Mutating a nanobody against a Halorubraceae integrase

Target, a site-specific integrase from Halorubraceae (possibly one domain of it): MELEPIDPETALELYIAEKEMELSKSTLRSHRSRLGHFIRWCDERDITNLNELTGRKLQEFRLWRRNDGDLCKVSVKTQIDTLRVFIRWLGPSTL

Starting nanobody (VHH): QVQLVETGGGLVQAGGSLRLSCAASGRTSYLFGYAWFRQAPGTEREFVALITRSGRTYYADSVKGRFVISRDNDKNMAYLQMNSLKSEDTAIYYCGAGDVPFPALGLSPDDVDYWGQGTQVTVSS

Here is the predicted structure of the unmutated complex.
């Protein structure tokens, strides 16, 4: 079942608005930075609707981000953990 | 390392129009948004408008309906079209940019990663 499309930057904007009331400014900035890399990836892959995300695409992002930033395993894990928080916030049916 | 240069400021009569330009150079592929701020003498920099990477726009209440922000990603340019100018619009206008997505509930100067030098806009009555 497909929900109304939501583009990656609009979804992130809503996430940031909600989290501004929960997180410290510095923690929120870290989330904004990490999720910003995900937005860049979405642009490169022409992902305009977050319903297009799959576990396979998330593995593609993991590989891309590691090479894009020349990241160690801990830094890649942090990037992916933040992305999972964002995806869980969206939920399969939040839209 | 991004440099921003504003152009287009000047003197204009009330009711007139000006278009400000902001040219970005350097590592522009990492930019997420552009914003315009302004500062009148004796005041703090105040938010005017922003445009996100995807093209969403937000305006201060004082300029809604009169100002239009836009961007040209191919040229790494942002623009502020200012119409129906009033004397209270007189200020130095600063272009700002972020390499992190902007916060959703109000952009403050602290959220801006790069600033231009500013361009003077003077609205005479």
């Amino acid at each position: 079942m497909e929900l109304e499309p939501i583009d990656p930057e609009t979804a992130l904007e809503l996430y940031i608005a909600e989290k501004e009331m929960e997180l410290s400014k510095s923690t929120l900035r870290s989330h904004r930075s990490r999720l910003g890399h995900f937005i860049r990836w979405c642009d490169e892959r022409d992902i305009t609707n977050l319903n297009e995300l799959t576990g396979r695409k998330l593995q593609e992002f993991r590989l891309w981000r590691r090479n894009d930033g020349d990241l160690c395993k801990v830094s890649v894990k942090t990037q992916i953990d933040t992305l999972r928080v964002f995806i869980r916030w969206l939920g399969p049916s939040t839209l | 390392q991004v440099q921003l240069v504003e152009t287009g400021g000047g003197l204009v009569q009330a009711g007139g129009s000006l278009r400000l330009s902001c040219a970005a150079s350097g590592r522009t592929s990492y930019l997420f948004g552009y914003a315009w701020f302004r500062q009148a003498p004796g005041t703090e920099r105040e938010f005017v408008a922003l445009i996100t990477r995807s093209g969403r726009t937000y305006y201060a209440d004082s300029v809604k309906g009169r100002f239009v922000i836009s961007r040209d990603n191919d040229k790494n340019m942002a623009y502020l079209q200012m119409n129906s100018l009033k004397s209270e619009d007189t200020a130095i206008y600063y272009c700002g940019a972020g390499d992190v997505p902007f916060p959703a509930l109000g952009l403050s100067p602290d959220d801006v990663d790069y600033w231009g030098q500013g361009t003077q806009v003077t609205v005479s009555s």

The site is mostly helical and highly charged. The target presents acidic Glu9, Glu13, Glu20 and Asp43, basic Arg29, Arg32 and Arg40, and uncharged surface at Leu12, Ile16, Ala17, Gly36 and Ile39. The nanobody starts with CDR1 against Gly36, Ile39 and Arg40, CDR2 against Glu9, Glu13 and Asp43, and CDR3 reaching from Glu20 to Arg29. Numbering is sequential along each chain, not an antibody scheme. All structures and binding outcomes here are computer predictions, not measurements.

Here is what Asp113→Phe does to the starting binder: it lowers predicted affinity. Asp113, in CDR3, forms a salt bridge with target Arg29, whereas the phenylalanine cannot be placed reliably. Losing the charge pair is the likely cost.

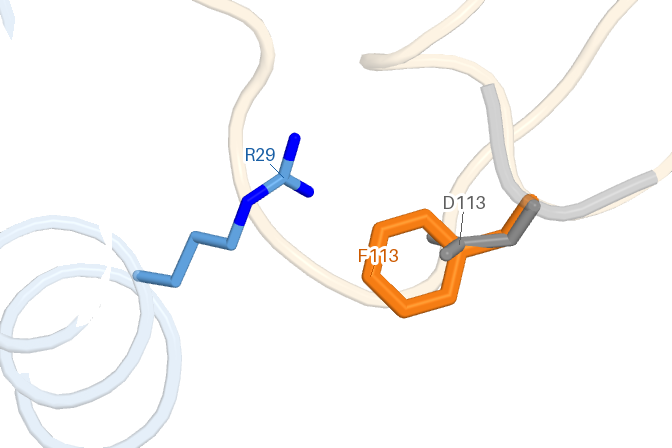
Asp113→Phe beside target Arg29, with the old side chain gray, the new one orange and the target residue blue. In every panel, a dashed line is a polar contact in that particular model; the description keeps to bonds found in a majority of the models.

Against the target, Ala104→Asn makes for a far worse predicted binder. This CDR3 alanine rests against target Ala17, and the asparagine has no dependable position. A polar amide may be a poor match for that small nonpolar patch.

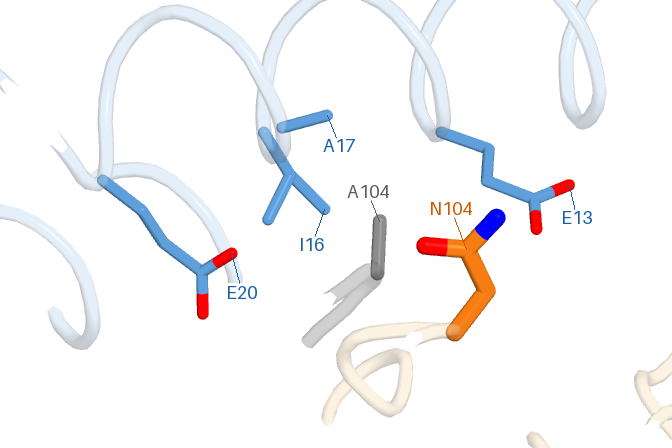
Ala104→Asn laid onto the earlier design's pose, with target Glu13, Ile16, Ala17 and Glu20.

Computed against the running best, Gly106→Ser is positive for binding. The CDR3 glycine has no lasting contact, while serine hydrogen-bonds to target Glu20 through both backbone and side chain, which plausibly explains the gain. Contacts also shift elsewhere. Binder Thr52 gains a hydrogen bond to target Glu13 as Tyr58 loses its own, binder Arg53 trades a backbone bond to target Glu9 for a salt bridge, and binder Phe32 leaves target Arg40. Ser106 is carried forward.

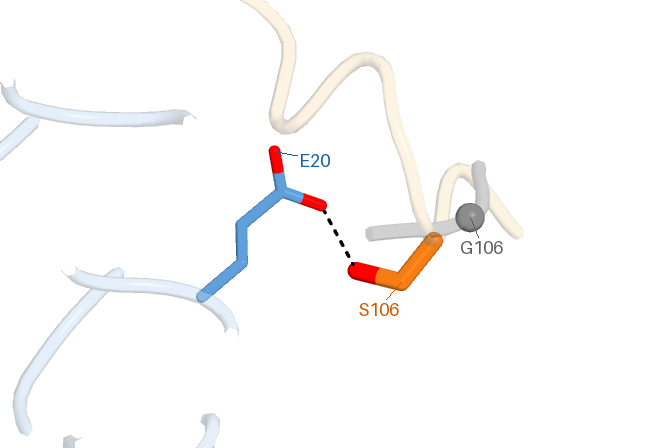
Gly106→Ser with target Glu20, the old binder laid onto the new pose.

For Arg53→Gln, the predicted call is no real difference. The CDR2 arginine's salt bridges to target Glu9 and Asp43 give way to glutamine packing against target Arg40. Binder Thr52 and Ser54 gain hydrogen bonds to Glu9, which may help offset the loss. Arg53 stays.

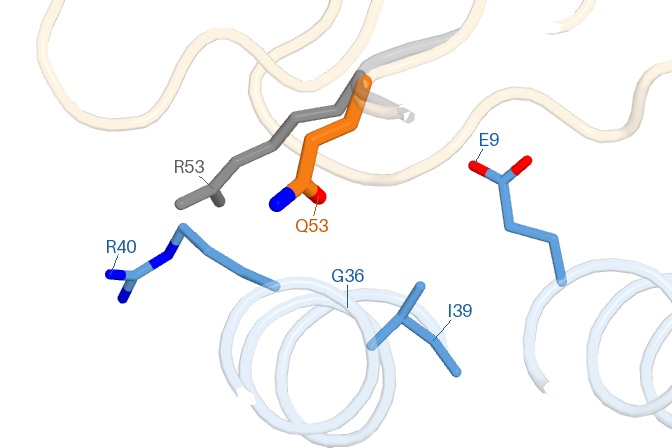
Arg53→Gln with target Glu9, Gly36, Ile39 and Arg40, the old binder laid onto the new pose.

Thr52→Glu sharply lowers this binder's predicted affinity. In CDR2, the threonine touches and hydrogen-bonds to target Glu13. Glutamate instead puts a negative charge near target Glu9, and binder Arg53 loses its salt bridge to that residue. Repulsion within this acidic patch is the probable cause.

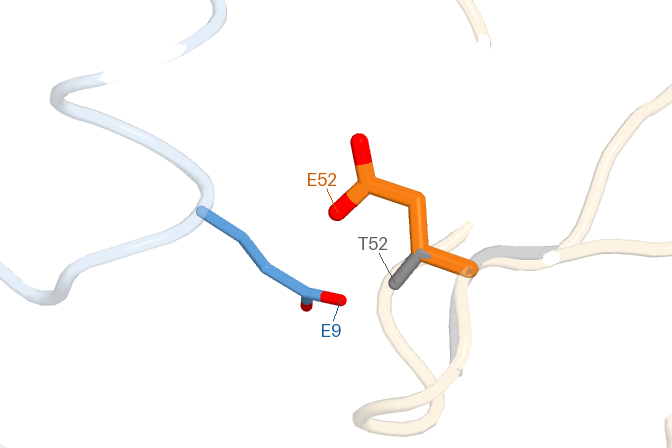
Thr52→Glu with target Glu9, the old binder laid onto the new pose.

Together, Ala104→Val, Ser108→Thr and Asp111→Ser make for a better predicted binder. All lie in CDR3. Ala104, which in the running best makes a backbone hydrogen bond to target Glu20, becomes a valine lying against target Glu13. Position 108 loses its hydrogen bond to target Lys25, and position 111 goes from a salt bridge with target Arg32 to a glancing touch. Elsewhere, binder Phe32 regains target Arg40 and binder Thr52 switches from Glu13 to Glu9. The new packing may outweigh the lost polar contacts, but no single mutation can take the credit. All three are kept.

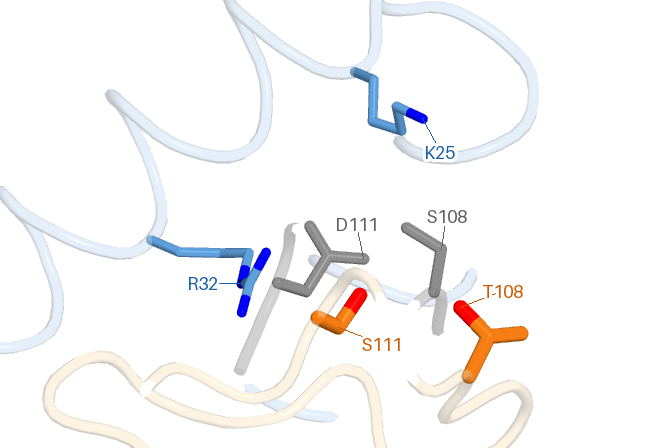
Asp111→Ser and Ser108→Thr with target Lys25 and Arg32.

Compared with the running best, Asp110→Trp computes as negative for binding. The CDR3 aspartate pairs with target Lys25, and tryptophan finds no steady partner. The design appears to give up a salt bridge for nothing in return.

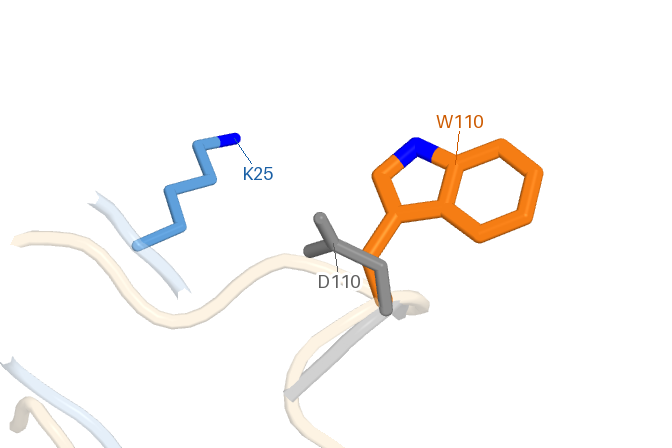
Asp110→Trp with target Lys25.

For Thr52→Asp, the predicted call is far worse. Thr52 now hydrogen-bonds to target Glu9, and the aspartate's placement is uncertain. Both acids have fared badly here, suggesting that the target's glutamates accept a neutral hydroxyl but repel a carboxylate.

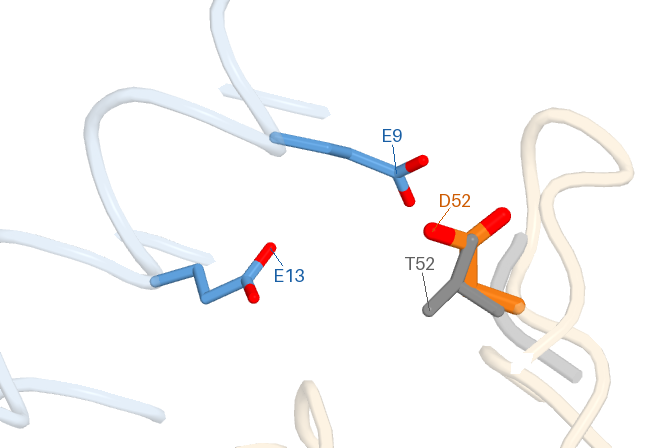
Thr52→Asp with target Glu9 and Glu13.

Here is what Pro101→Leu does: it greatly lowers predicted affinity. The CDR3 proline nestles against target Leu12, Arg32 and Gly36 and makes a backbone hydrogen bond to Arg32. Leucine yields no trustworthy pose. Hydrophobicity alone seems insufficient, perhaps because the compact ring both fits the surface and shapes the loop.

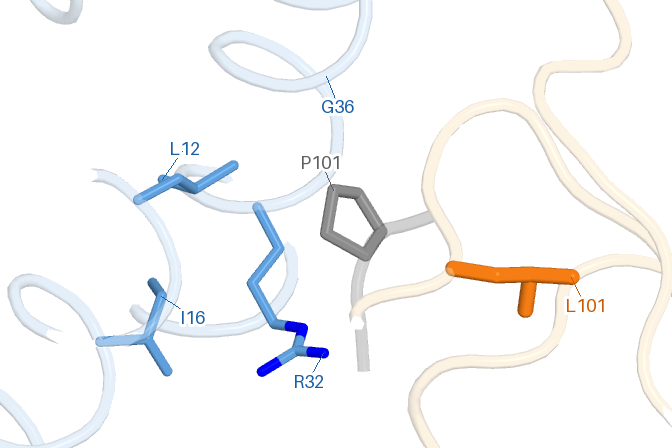
Pro101→Leu with target Leu12, Ile16, Arg32 and Gly36.

Against the target, Phe32→Leu, Phe102→Trp and Val104→Glu make for a much worse predicted binder. Beforehand, Phe32 in CDR1 covers target Gly36, Ile39 and Arg40. In CDR3, Phe102 grazes target Ile16 and Arg32, and Val104 lies against target Glu13. None of the replacements can be located with confidence. A lost aromatic face, added bulk or an acid beside Glu13 could each hurt, and this design cannot separate them.

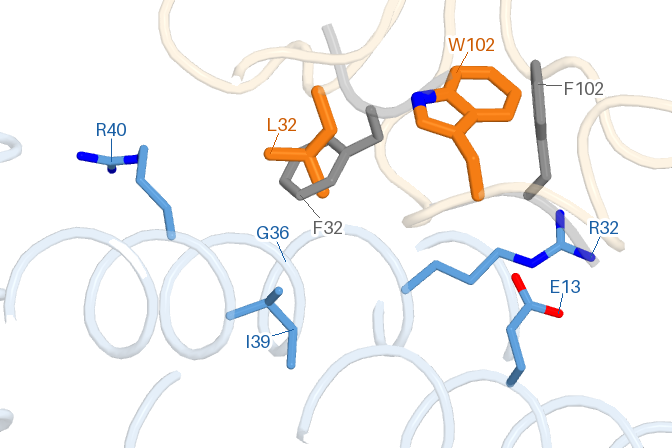
Phe32→Leu and Phe102→Trp with target Glu13, Arg32, Gly36, Ile39 and Arg40.

Computed against the running best, Arg56→Lys is flat for binding. Either CDR2 residue forms a salt bridge with target Glu13, and packing against target Thr10 becomes a hydrogen bond. Both ways of supplying the positive charge seem to serve. Arg56 stays.

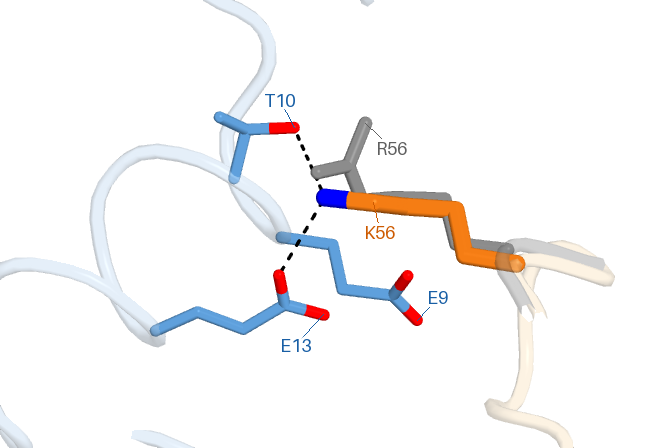
Arg56→Lys with target Glu9, Thr10 and Glu13.

For Arg53→Trp, the predicted call is better. Tryptophan keeps the backbone hydrogen bond to target Glu9 and replaces the salt bridge to target Asp43 with packing against Arg40 and Asp43. Binder Thr52 also settles against Glu9, while binder Phe32 loses target Ile39 and binder Asp110 loses target Lys25. Glutamine reached Arg40 in an earlier background without a gain, so the broad indole surface may be what helps. Trp53 is carried forward.

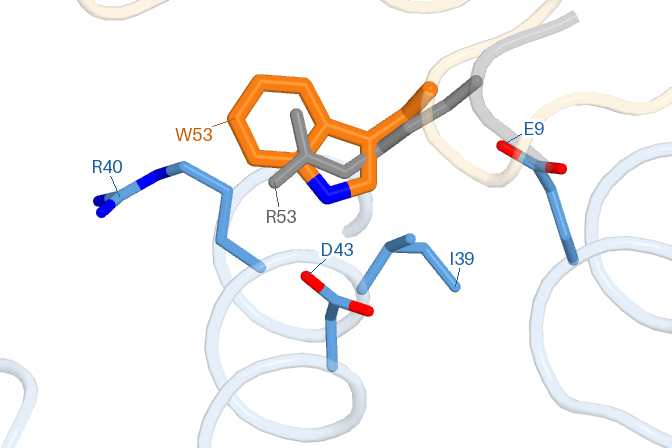
Arg53→Trp with target Glu9, Ile39, Arg40 and Asp43.

Asp99→Asn leaves this binder's predicted affinity about unchanged. The CDR3 aspartate only brushes target Arg29, whereas asparagine hydrogen-bonds to it. Binder Trp53 meanwhile loses its packing with target Asp43, so the effects may cancel. The mutation is not kept.

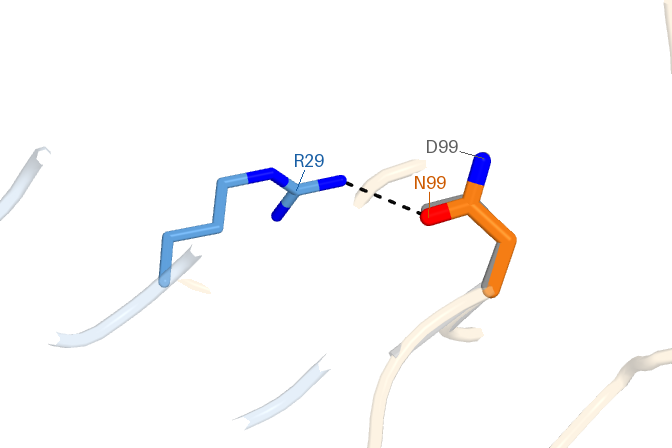
Asp99→Asn with target Arg29.

Asp113→Arg makes for a far worse predicted binder. The salt bridge with target Arg29 turns into a close approach of positive charges, and a new bridge from binder Arg56 to target Asp7 does not rescue the design. Together with the phenylalanine result, this suggests that removing the negative charge is costly and reversing it more so.

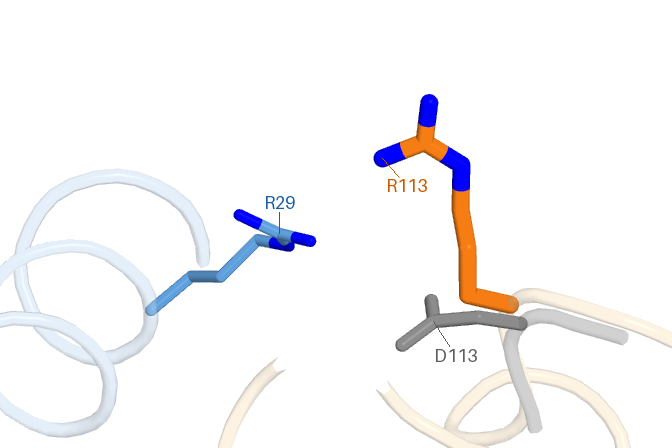
Asp113→Arg with target Arg29.

Set against the running best, Gly55→Thr computes as flat for binding. Neither residue at this CDR2 position holds a contact with the target, which may explain the tolerance. Binder Arg56 again reaches target Asp7, without evident benefit. Gly55 stays.

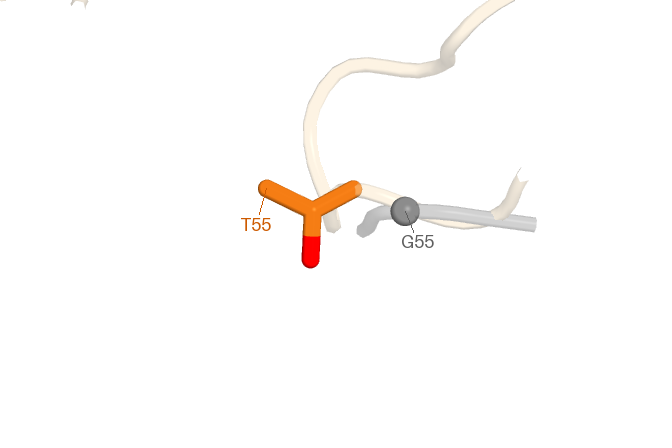
Gly55→Thr, with no target residue close enough to draw.

For Trp53→Lys, Tyr58→Arg and Ser106→Gly together, the predicted call is far worse. In the running best, Trp53 contacts target Glu9, Arg40 and Asp43, Tyr58 in CDR2 once more hydrogen-bonds to target Glu13, and Ser106 bonds to target Glu20. The new residues have no reliable placement. Removing Trp53 and Ser106, each an earlier gain, is a plausible cause, though each mutation's share is unknown.

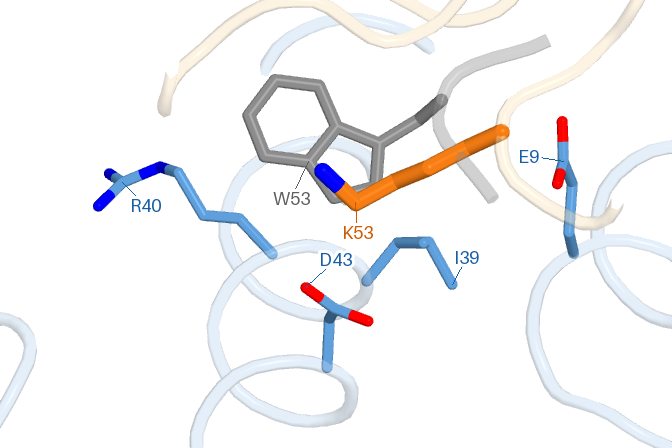
Trp53→Lys with target Glu9, Ile39, Arg40 and Asp43.

Here is what Tyr58→Gln does: it keeps predicted affinity about the same. The tyrosine's hydrogen bond to target Glu13 disappears and glutamine makes no lasting contact, while binder Arg56 gains packing against target Thr10. The bond seems dispensable, possibly because Arg56 also engages Glu13. Tyr58 stays.

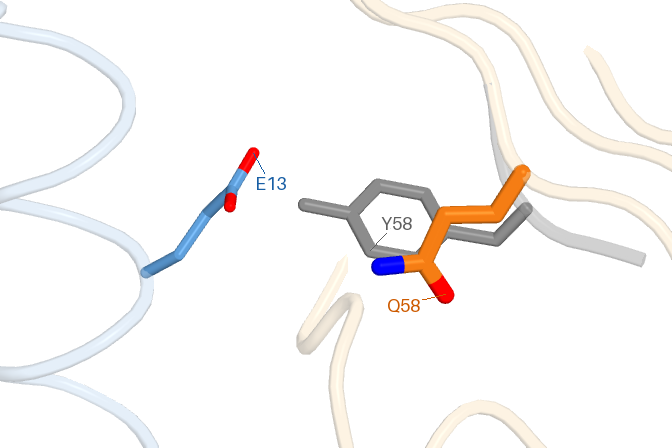
Tyr58→Gln with target Glu13.

Against the target, Ser54→Arg makes for an essentially unchanged binder in the prediction. This CDR2 position keeps its backbone hydrogen bond to target Glu9, and exchanges the serine's side-chain bond for packing against Glu9 and a salt bridge to target Asp43. The trade looks even, and Ser54 stays.

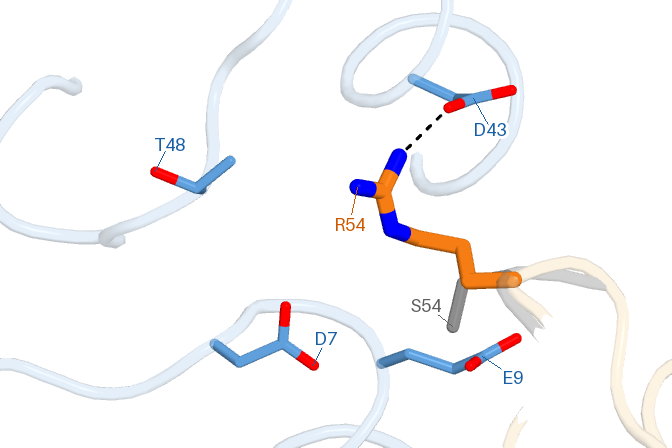
Ser54→Arg with target Asp7, Glu9, Asp43 and Thr48.

The best design overall carries Arg53→Trp, Ala104→Val, Gly106→Ser, Ser108→Thr and Asp111→Ser. It is predicted to bind far better than the start, and its interface is modelled with confidence.

Final nanobody: QVQLVETGGGLVQAGGSLRLSCAASGRTSYLFGYAWFRQAPGTEREFVALITWSGRTYYADSVKGRFVISRDNDKNMAYLQMNSLKSEDTAIYYCGAGDVPFPVLSLTPDSVDYWGQGTQVTVSS

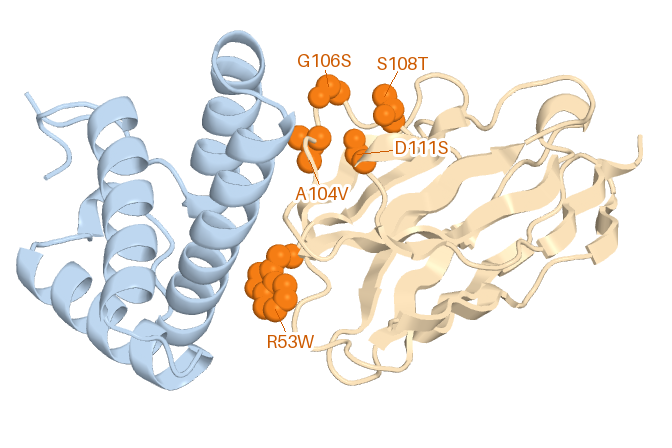
The whole final complex, with the target pale blue, the binder pale orange and the side chains that differ from the start as orange spheres.

In CDR2, facing target Glu9 and Glu13, the predictions favor a neutral hydrogen-bonding threonine at binder position 52 and accept either arginine or lysine at 56. At 53 they favor tryptophan's broad ring against target Arg40 and Asp43. The CDR1 aromatics Tyr30 and Phe32 also lie against Arg40, though neither is tested alone. Positions 54, 55, 58 and 99 each tolerate the single substitution tried, without gain.

In CDR3, the predictions favor proline at 101 against target Leu12, Arg32 and Gly36, flanked by packing from binder Val100 and Pro103. They also favor a serine hydroxyl at 106 for target Glu20, an acid at 113 for target Arg29 and, less certainly, a small nonpolar residue at 104. They argue against acids at 52, asparagine at 104, leucine in place of Pro101, and giving up a salt bridge for an aromatic ring that finds nothing to rest on. A positive charge beside target Arg29 is also strongly disfavored.